Mutating a minibinder against a clostridial eL8/eL30/eS12/Gadd45 domain protein

The target is a ribosomal protein eL8/eL30/eS12/Gadd45 domain-containing protein from Clostridia.

Target sequence: MKNKFLAMLGFAQKSGNVINGDELVEKALYRGKISLVIISEDASKAIIKKYSFKCNELGIRCIISFDREILSGAIGKNNRTLYGIKNKKFSRELIKIYDSNGDS

Starting minibinder: SAEKELERELNKELKKFLKEAKSKEEKEIFKKFTKKQIKLFKKYGIPESIEEAKEILVTMLDIIRDAFNNKDEDFNFERLLEDD

Structure prediction before any mutation:
């Protein structure tokens, strides 16, 4: 599950379907462009609280999992804690992978 | 060898997608992506099992098929198929 999730996240990045950063993710979320938000467990409490609330209001899934090194490494970057996923199909597949093994 | 068995099994999955492909362009995307993915598995390591590798490829090809057939403008096929 972890390997499949991270491989899929890297695939999403390579295909142009991942957005990083508070400002960019917030803007895209408001415009209805994001179908899934992923936050590292070691993100700031402020970021986790902000996006947990916004995603709940918008009916958008929010996954809080992995540390920033694992997530950013999967997309070939460093020190990224916040990820917006644009494509609905990508979002559904990532959610399915995560939920099928939920506690991994 | 494990690498030869991996290649055979992944190409079997590719053939299933090729049979259902609606255009020559779609077929070429599937072929090119599968070759790239096999190279990545060989270079960076085969997943825990060949079954996991098959599941990963099938999921990725299904997403590619959906993006291609729905003409998803935000999906960057060229960047996806580039050699890194």
């Amino acid at each position: 599950m972890k390997n499949k999730f991270l491989a899929m996240l890297g695939f999403a990045q390579k295909s142009g379907n991942v957005i990083n950063g508070d400002e960019l993710v917030e803007k895209a979320l408001y415009r209805g462009k994001i179908s899934l938000v992923i936050i590292s467990e070691d993100a700031s409490k402020a970021i986790i609280k902000k996006y947990s609330f916004k995603c709940n209001e918008l009916g958008i899934r929010c996954i809080i999992s992995f540390d920033r090194e694992i997530l950013s490494g999967a997309i070939g970057k460093n020190n990224r804690t916040l990820y917006g996923i644009k494509n609905k199909k990508f979002s559904r597949e990532l959610i399915k992978i995560y939920d099928s093994n939920g506690d991994s | 060898s494990a690498e030869k068995e991996l290649e055979r099994e992944l190409n079997k999955e590719l053939k299933k997608f090729l049979k259902e492909a609606k255009s020559k362009e779609e077929k070429e995307i599937f072929k090119k992506f599968t070759k790239k993915q096999i190279k990545l598995f060989k270079k960076y390591g085969i997943p825990e099992s060949i079954e996991e590798a098959k599941e990963i490829l099938v999921t990725m090809l299904d997403i590619i098929r959906d993006a291609f057939n729905n003409k998803d403008e935000d999906f960057n096929f060229e960047r996806l198929l580039e050699d890194d």

All structures and binding effects described here come from computation, not from measurement.

In the first step, binding with F33A, D62E and L80F is predicted to worsen sharply. In the starting binder, F33 and L80 both rest against target F11, L80 also meets target K14, and D62 forms a salt bridge with target K89. The mutant cannot be placed reliably on the target, and no one mutation can be blamed. The starting sequence remains the working design.

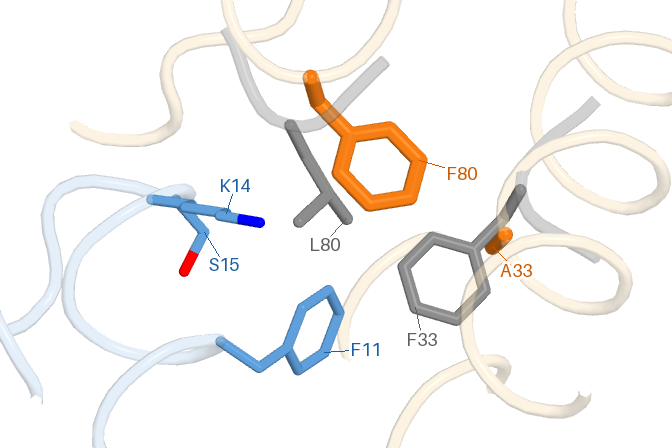
L80F and F33A near target F11, K14 and S15, with old side chains gray, new ones orange and target residues blue. Throughout, dashed lines are the polar contacts of just the one model drawn; the text follows the consensus of the predictions, so the two can differ.

On its own, F33L is predicted to weaken binding. Leucine still reaches target F11, and binder D62 gains contact with target K89, but binder L80 loses target K14. An aromatic ring probably fits against F11 better than a smaller, branched side chain, so F33 stays.

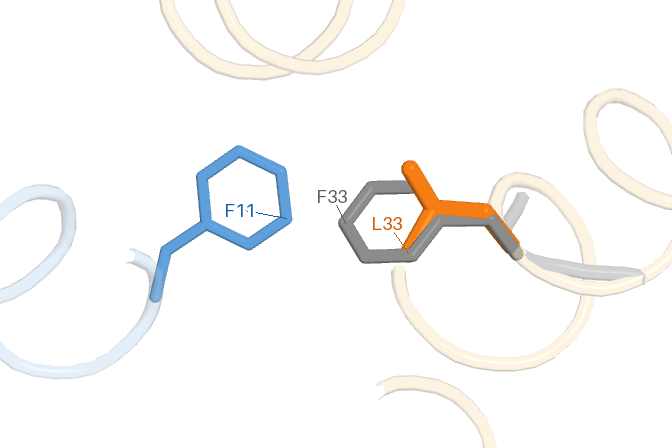
F33L beside target F11.

The computed verdict on E55W, T59M and M60D is greatly reduced binding, with no dependable model of the complex. Binder E55 had paired with target K4, T59 had touched target M8 and E93, and M60 had covered target A7, M8 and F11. Putting a carboxylate on that greasy patch is a likely cost, though all three changed together and all are dropped.

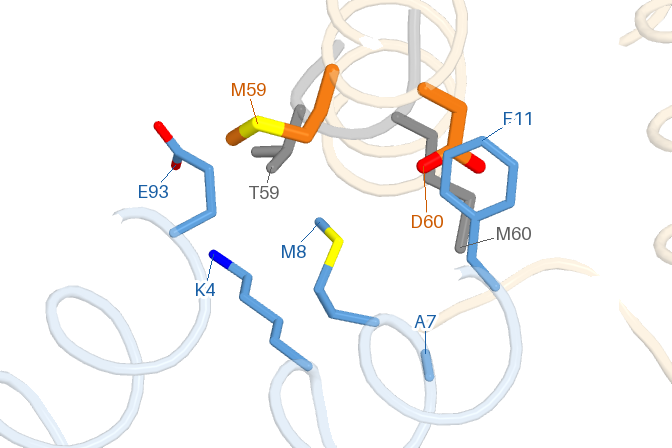
M60D and T59M with target K4, A7, M8, F11 and E93.

When D62E and R79S are introduced, the modelled complex is about as tight as before. Binder position 62 gives up its salt bridge to target K89, but binder D66 forms one instead. R79 had lain along target K14 and hydrogen-bonded to the backbone of Q13 and K14, and serine keeps only the bond to K14. Neither original side chain seems essential, though the working design keeps both.

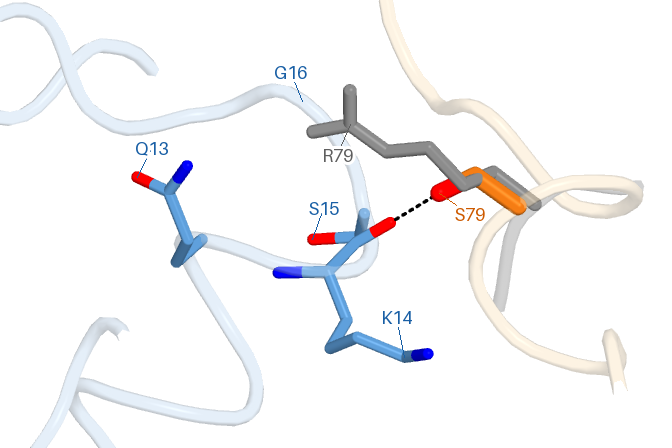
R79S near target Q13, K14, S15 and G16.

Relative to the working design, L80E greatly weakens the predicted association, leaving the binder without a well-defined position. The leucine had sat against target F11 and K14. Glutamate might look like a partner for that lysine, but the cost of holding a charge beside the F11 ring probably dominates. The mutation is discarded.

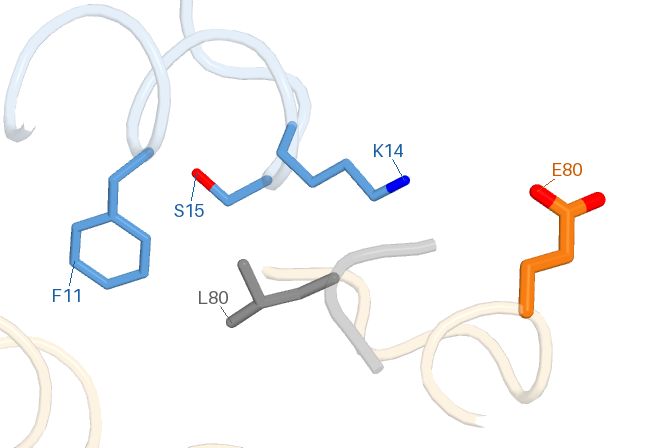
L80E, laid onto the earlier design's pose, with target F11, K14 and S15.

Should the binder carry M60R, D62G and D74E, its affinity is expected to fall steeply, and no convincing complex emerges. Arginine brings charge to the patch of target A7, M8 and F11. Glycine removes the bridge to target K89 and may loosen the binder's third helix. D74 had only grazed target S15, G16, N17 and K86, making it a less obvious suspect. None is kept.

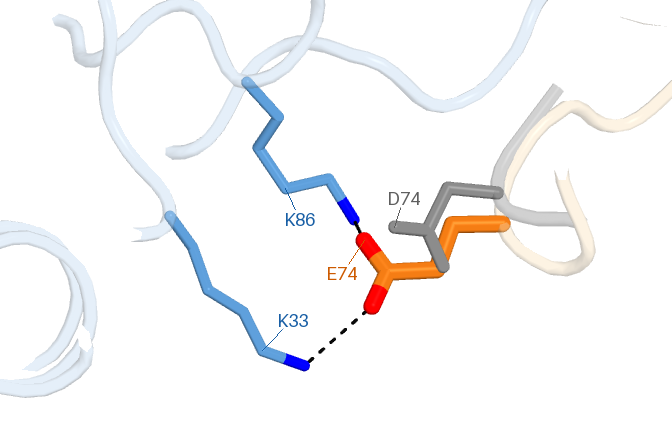
D74E with target K33 and K86.

Binding with E52Y, I56R and F75L is predicted to be far poorer, again without a trustworthy placement. Binder E52 had only brushed target M1 and K4, while I56 leaned on K4 and F75 nestled among target F11, S15 and F90. Arginine beside a lysine could repel, and losing the ring at 75 could loosen the aromatic packing. The set is rejected with its effects unseparated.

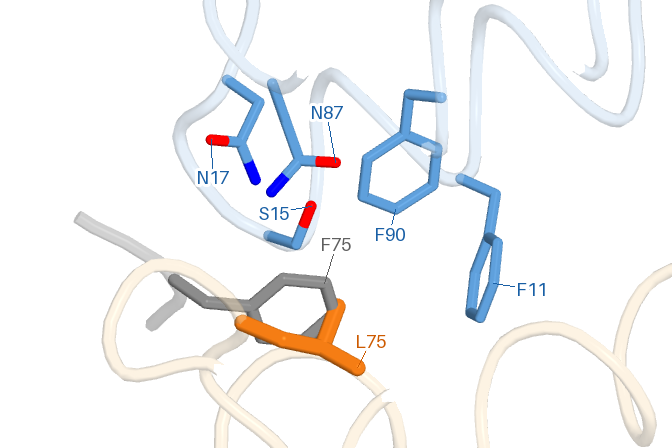
F75L among target F11, S15, N17, N87 and F90.

The combination E55M, D62N and F75P is predicted to weaken binding severely and is also left behind. It neutralizes the binder's salt-bridge partners for target K4 and K89, while proline removes the ring at 75 and constrains the loop. Since the complex cannot be modelled with assurance, these remain possible causes only.

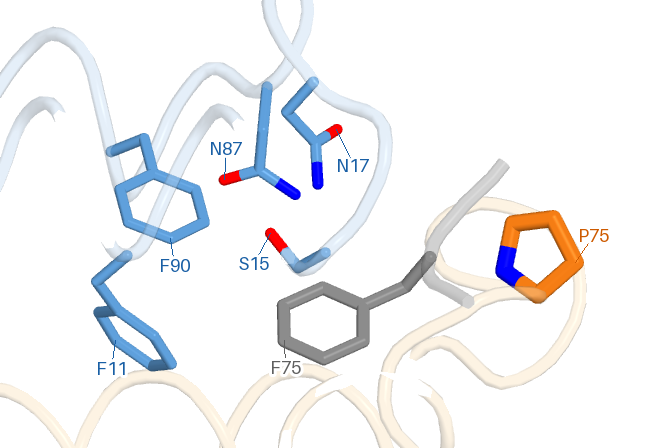
F75P, laid onto the earlier design's pose, with target F11, S15, N17, N87 and F90.

For E55D, T59V and L80R, the computed verdict is much reduced binding, with no settled arrangement of the two chains. Aspartate shortens the reach toward target K4, and valine removes a hydroxyl near target E93. Arginine puts a charge beside target F11, as glutamate did, and may also repel target K14. The working design is unchanged.

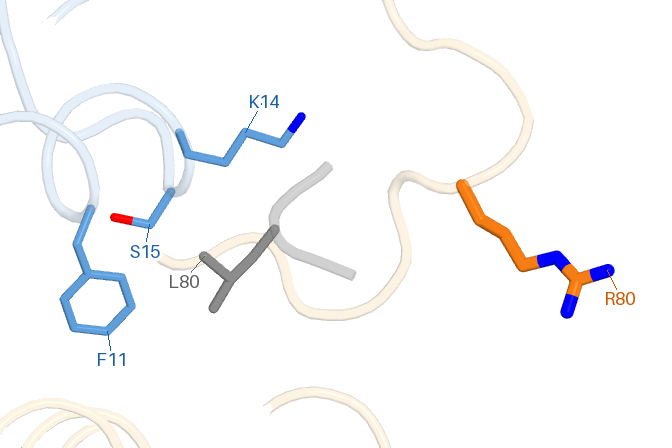
L80R, laid onto the earlier design's pose, with target F11, K14 and S15.

When E52D and T59S are introduced, the predicted complex is tighter. Where E52 hardly reached target K4, D52 lies against it and forms a salt bridge. S59 exchanges threonine's packing with target M8 and E93 for a hydrogen bond to E93, and binder I56 and I63 now reach M8. The shorter side chains may let the helix seat more snugly, though the credit cannot be divided. Both enter the working design.

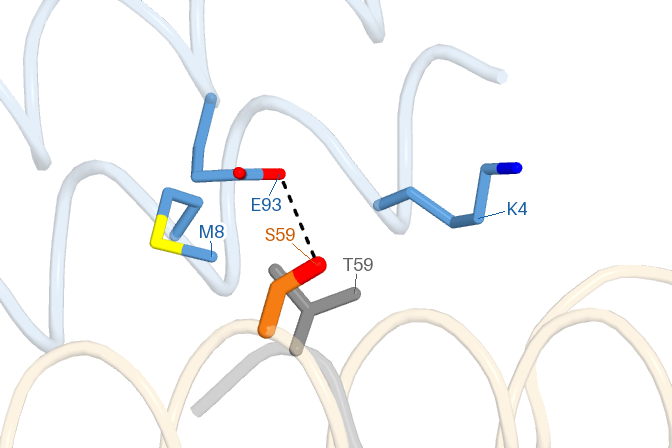
T59S with target K4, M8 and E93.

Against this new working design, S59Y and R79Q markedly weaken the modelled association. Tyrosine touches target M8 and E93 but lacks the serine's hydrogen bond, while binder I56 loses M8 and I63 loses both M8 and E93. Q79 stays against target K14 and bonds to the backbone of Q13 and K14, so bulk at 59 is the likelier problem. Neither is kept.

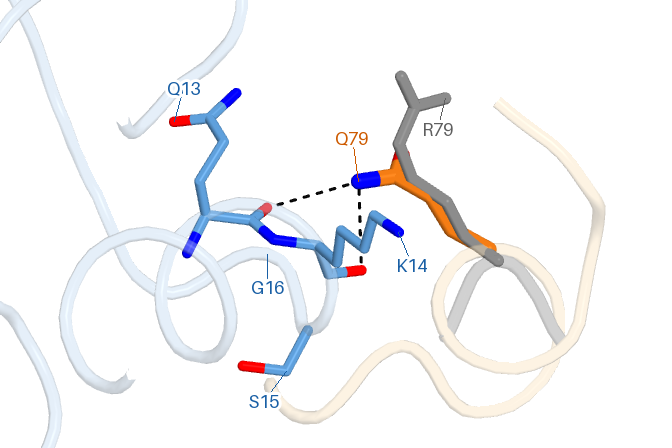
R79Q beside target Q13, K14, S15 and G16.

Should the binder carry I56V, S59T and L80A, its affinity is expected to hold roughly steady. V56 keeps target K4 but loses M8, and T59 returns to packing with target M8 and E93, which binder I63 no longer reaches. A80 touches target S15 in place of F11 and K14. Position 80 thus appears to tolerate a small side chain better than a charged one. The working design stays.

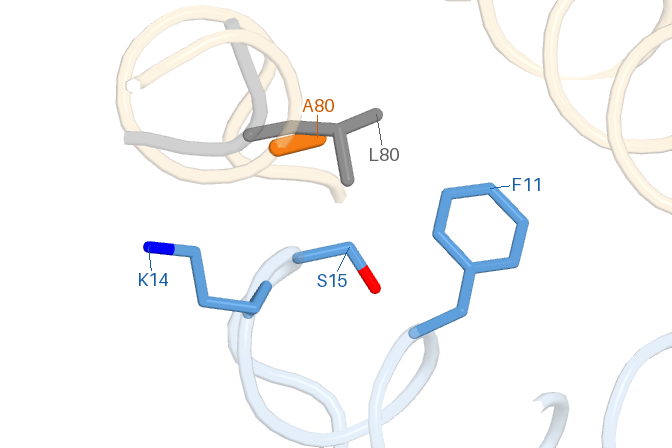
L80A with target F11, K14 and S15.

Binding with L57N is predicted to improve, and the mutation is carried forward. Neither leucine nor asparagine makes a lasting target contact here, so the effect is presumably indirect. Binder E48 gains a hydrogen bond to target N3, I56 shifts from target M8 to F11, and S59 picks up M8, while M60 loses target A7 and I63 loses M8. These exchanges do not clearly explain the gain.

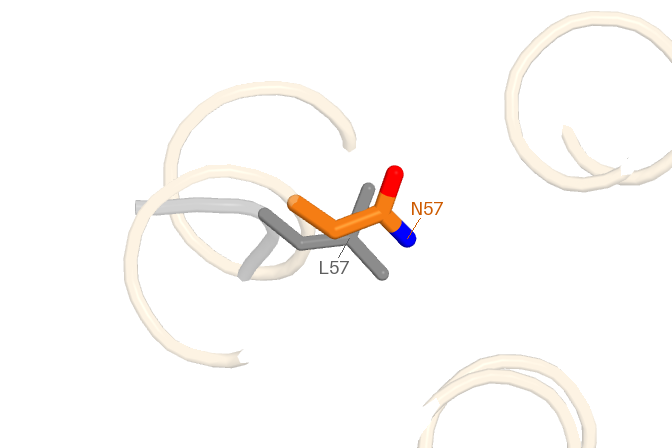
L57N, with no target residue close enough to be drawn.

The pair I56V and E82K is predicted to weaken binding greatly and is set aside. V56 keeps target K4 but loses F11, and binder position 82 loses a backbone hydrogen bond to target K14. Binder I63 and I64 move onto F11, but E48 loses its bond to target N3 and M60 loses target F90. Valine was tolerated earlier in different company, so a new positive charge near K14 is a plausible, unproven culprit.

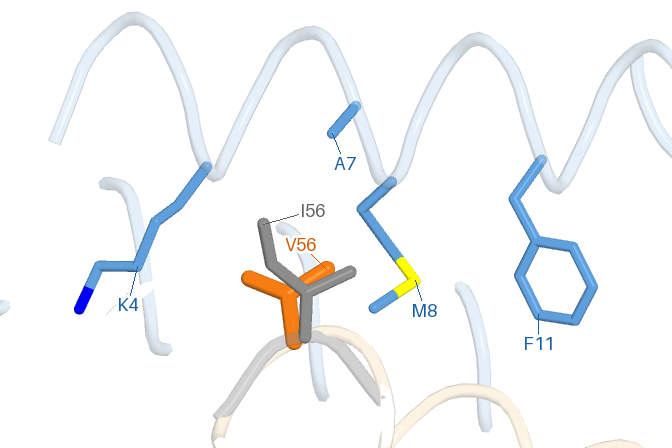
I56V with target K4, A7, M8 and F11.

The computed verdict on F41Y, E48M and R79E is improved binding. Y41 just reaches target A7, where F41 had no stable contact. M48 gives up the hydrogen bond to target N3 and only skims N3, K4 and A7, but the backbone of binder P47 now bonds to N3. Binder E55 also gains packing with K4, and I56 regains target M8. E79 loses the bond to target Q13 but stays against K14, where a negative charge may suit better, although no salt bridge appears. All three join the working design as a group.

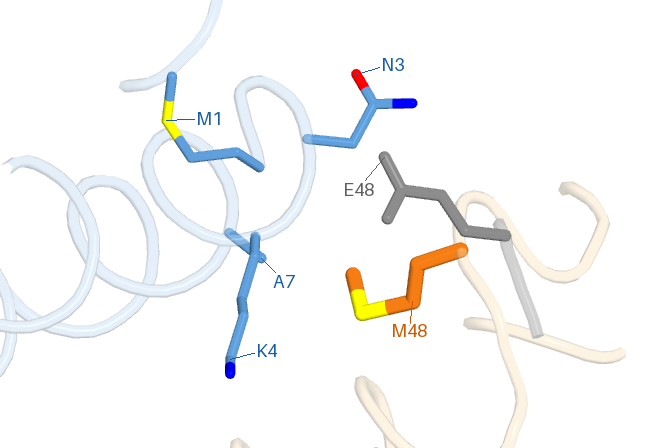
E48M with target M1, N3, K4 and A7.

When Y41N, I63F and N76T are introduced, the modelled complex is much weaker. N41 loses the light touch on target A7. F63 extends isoleucine's contacts with target K89 and F90 to M8, F11 and E93, and T76 adds hydrogen bonds to the backbone of target K14 and S15. However, binder E55, I56 and S59 lose packing with target K4, F11 and E93, respectively. The larger ring may displace its own helix, so extra contacts need not mean a better fit. None is retained.

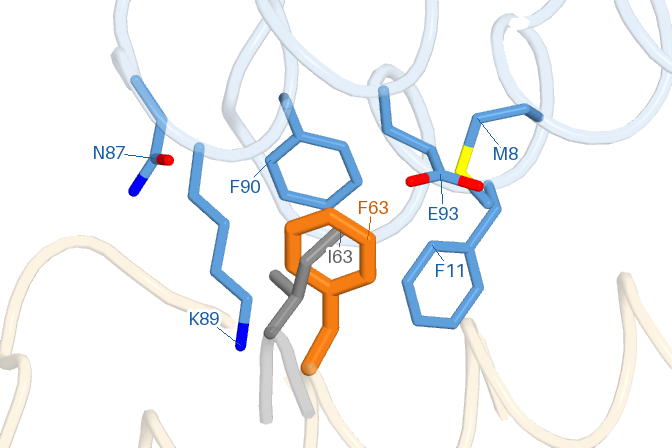
I63F among target M8, F11, N87, K89, F90 and E93.

Relative to the working design, N76D and D84N leave the predicted association essentially unaltered, and they are not adopted. D76 preserves the contact with target S15, including a backbone-to-backbone hydrogen bond that needs no particular side chain. Binder position 84 only grazes target K14 either way.

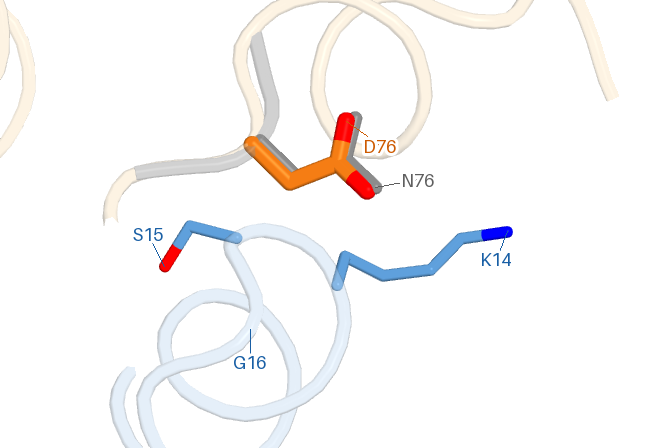
N76D beside target K14, S15 and G16.

The best design carries F41Y, E48M, E52D, L57N, T59S and R79E. It is predicted to bind far better than the start, with a confidently modelled interface.

Final sequence: SAEKELERELNKELKKFLKEAKSKEEKEIFKKFTKKQIKLYKKYGIPMSIEDAKEINVSMLDIIRDAFNNKDEDFNFEELLEDD

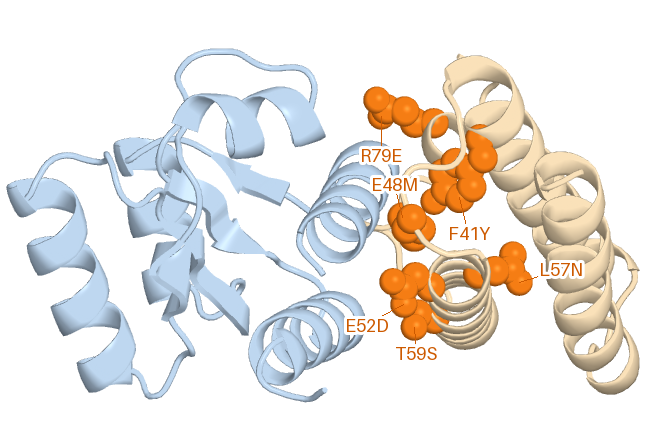
The whole final complex, with the target pale blue, the binder pale orange and side chains that differ from the start as orange spheres.

For this target, the predictions favor a hydrophobic cover over its M8, F11 and F90, supplied by binder F33, I56, M60, I63, F75 and L80. They prefer an aromatic ring at 33 and an uncharged residue at 80, and every variant with a charge at 56, 60 or 80 fares badly, though only L80E was tested alone. Around this core, they favor acidic binder residues facing the target's lysines: D52 and E55 for K4, D62 or D66 for K89, and perhaps E79 for K14. A small hydroxyl side chain suits binder position 59 beside target E93, and asparagine is preferred to leucine at 57, away from the target. Backbone hydrogen bonds from binder P47, N76 and L80 to target N3, S15 and K14 secure the edges. On the evidence of combined mutations, the predictions also argue against extra bulk at 59 or 63, loss of the ring at 75, and lysine at 82.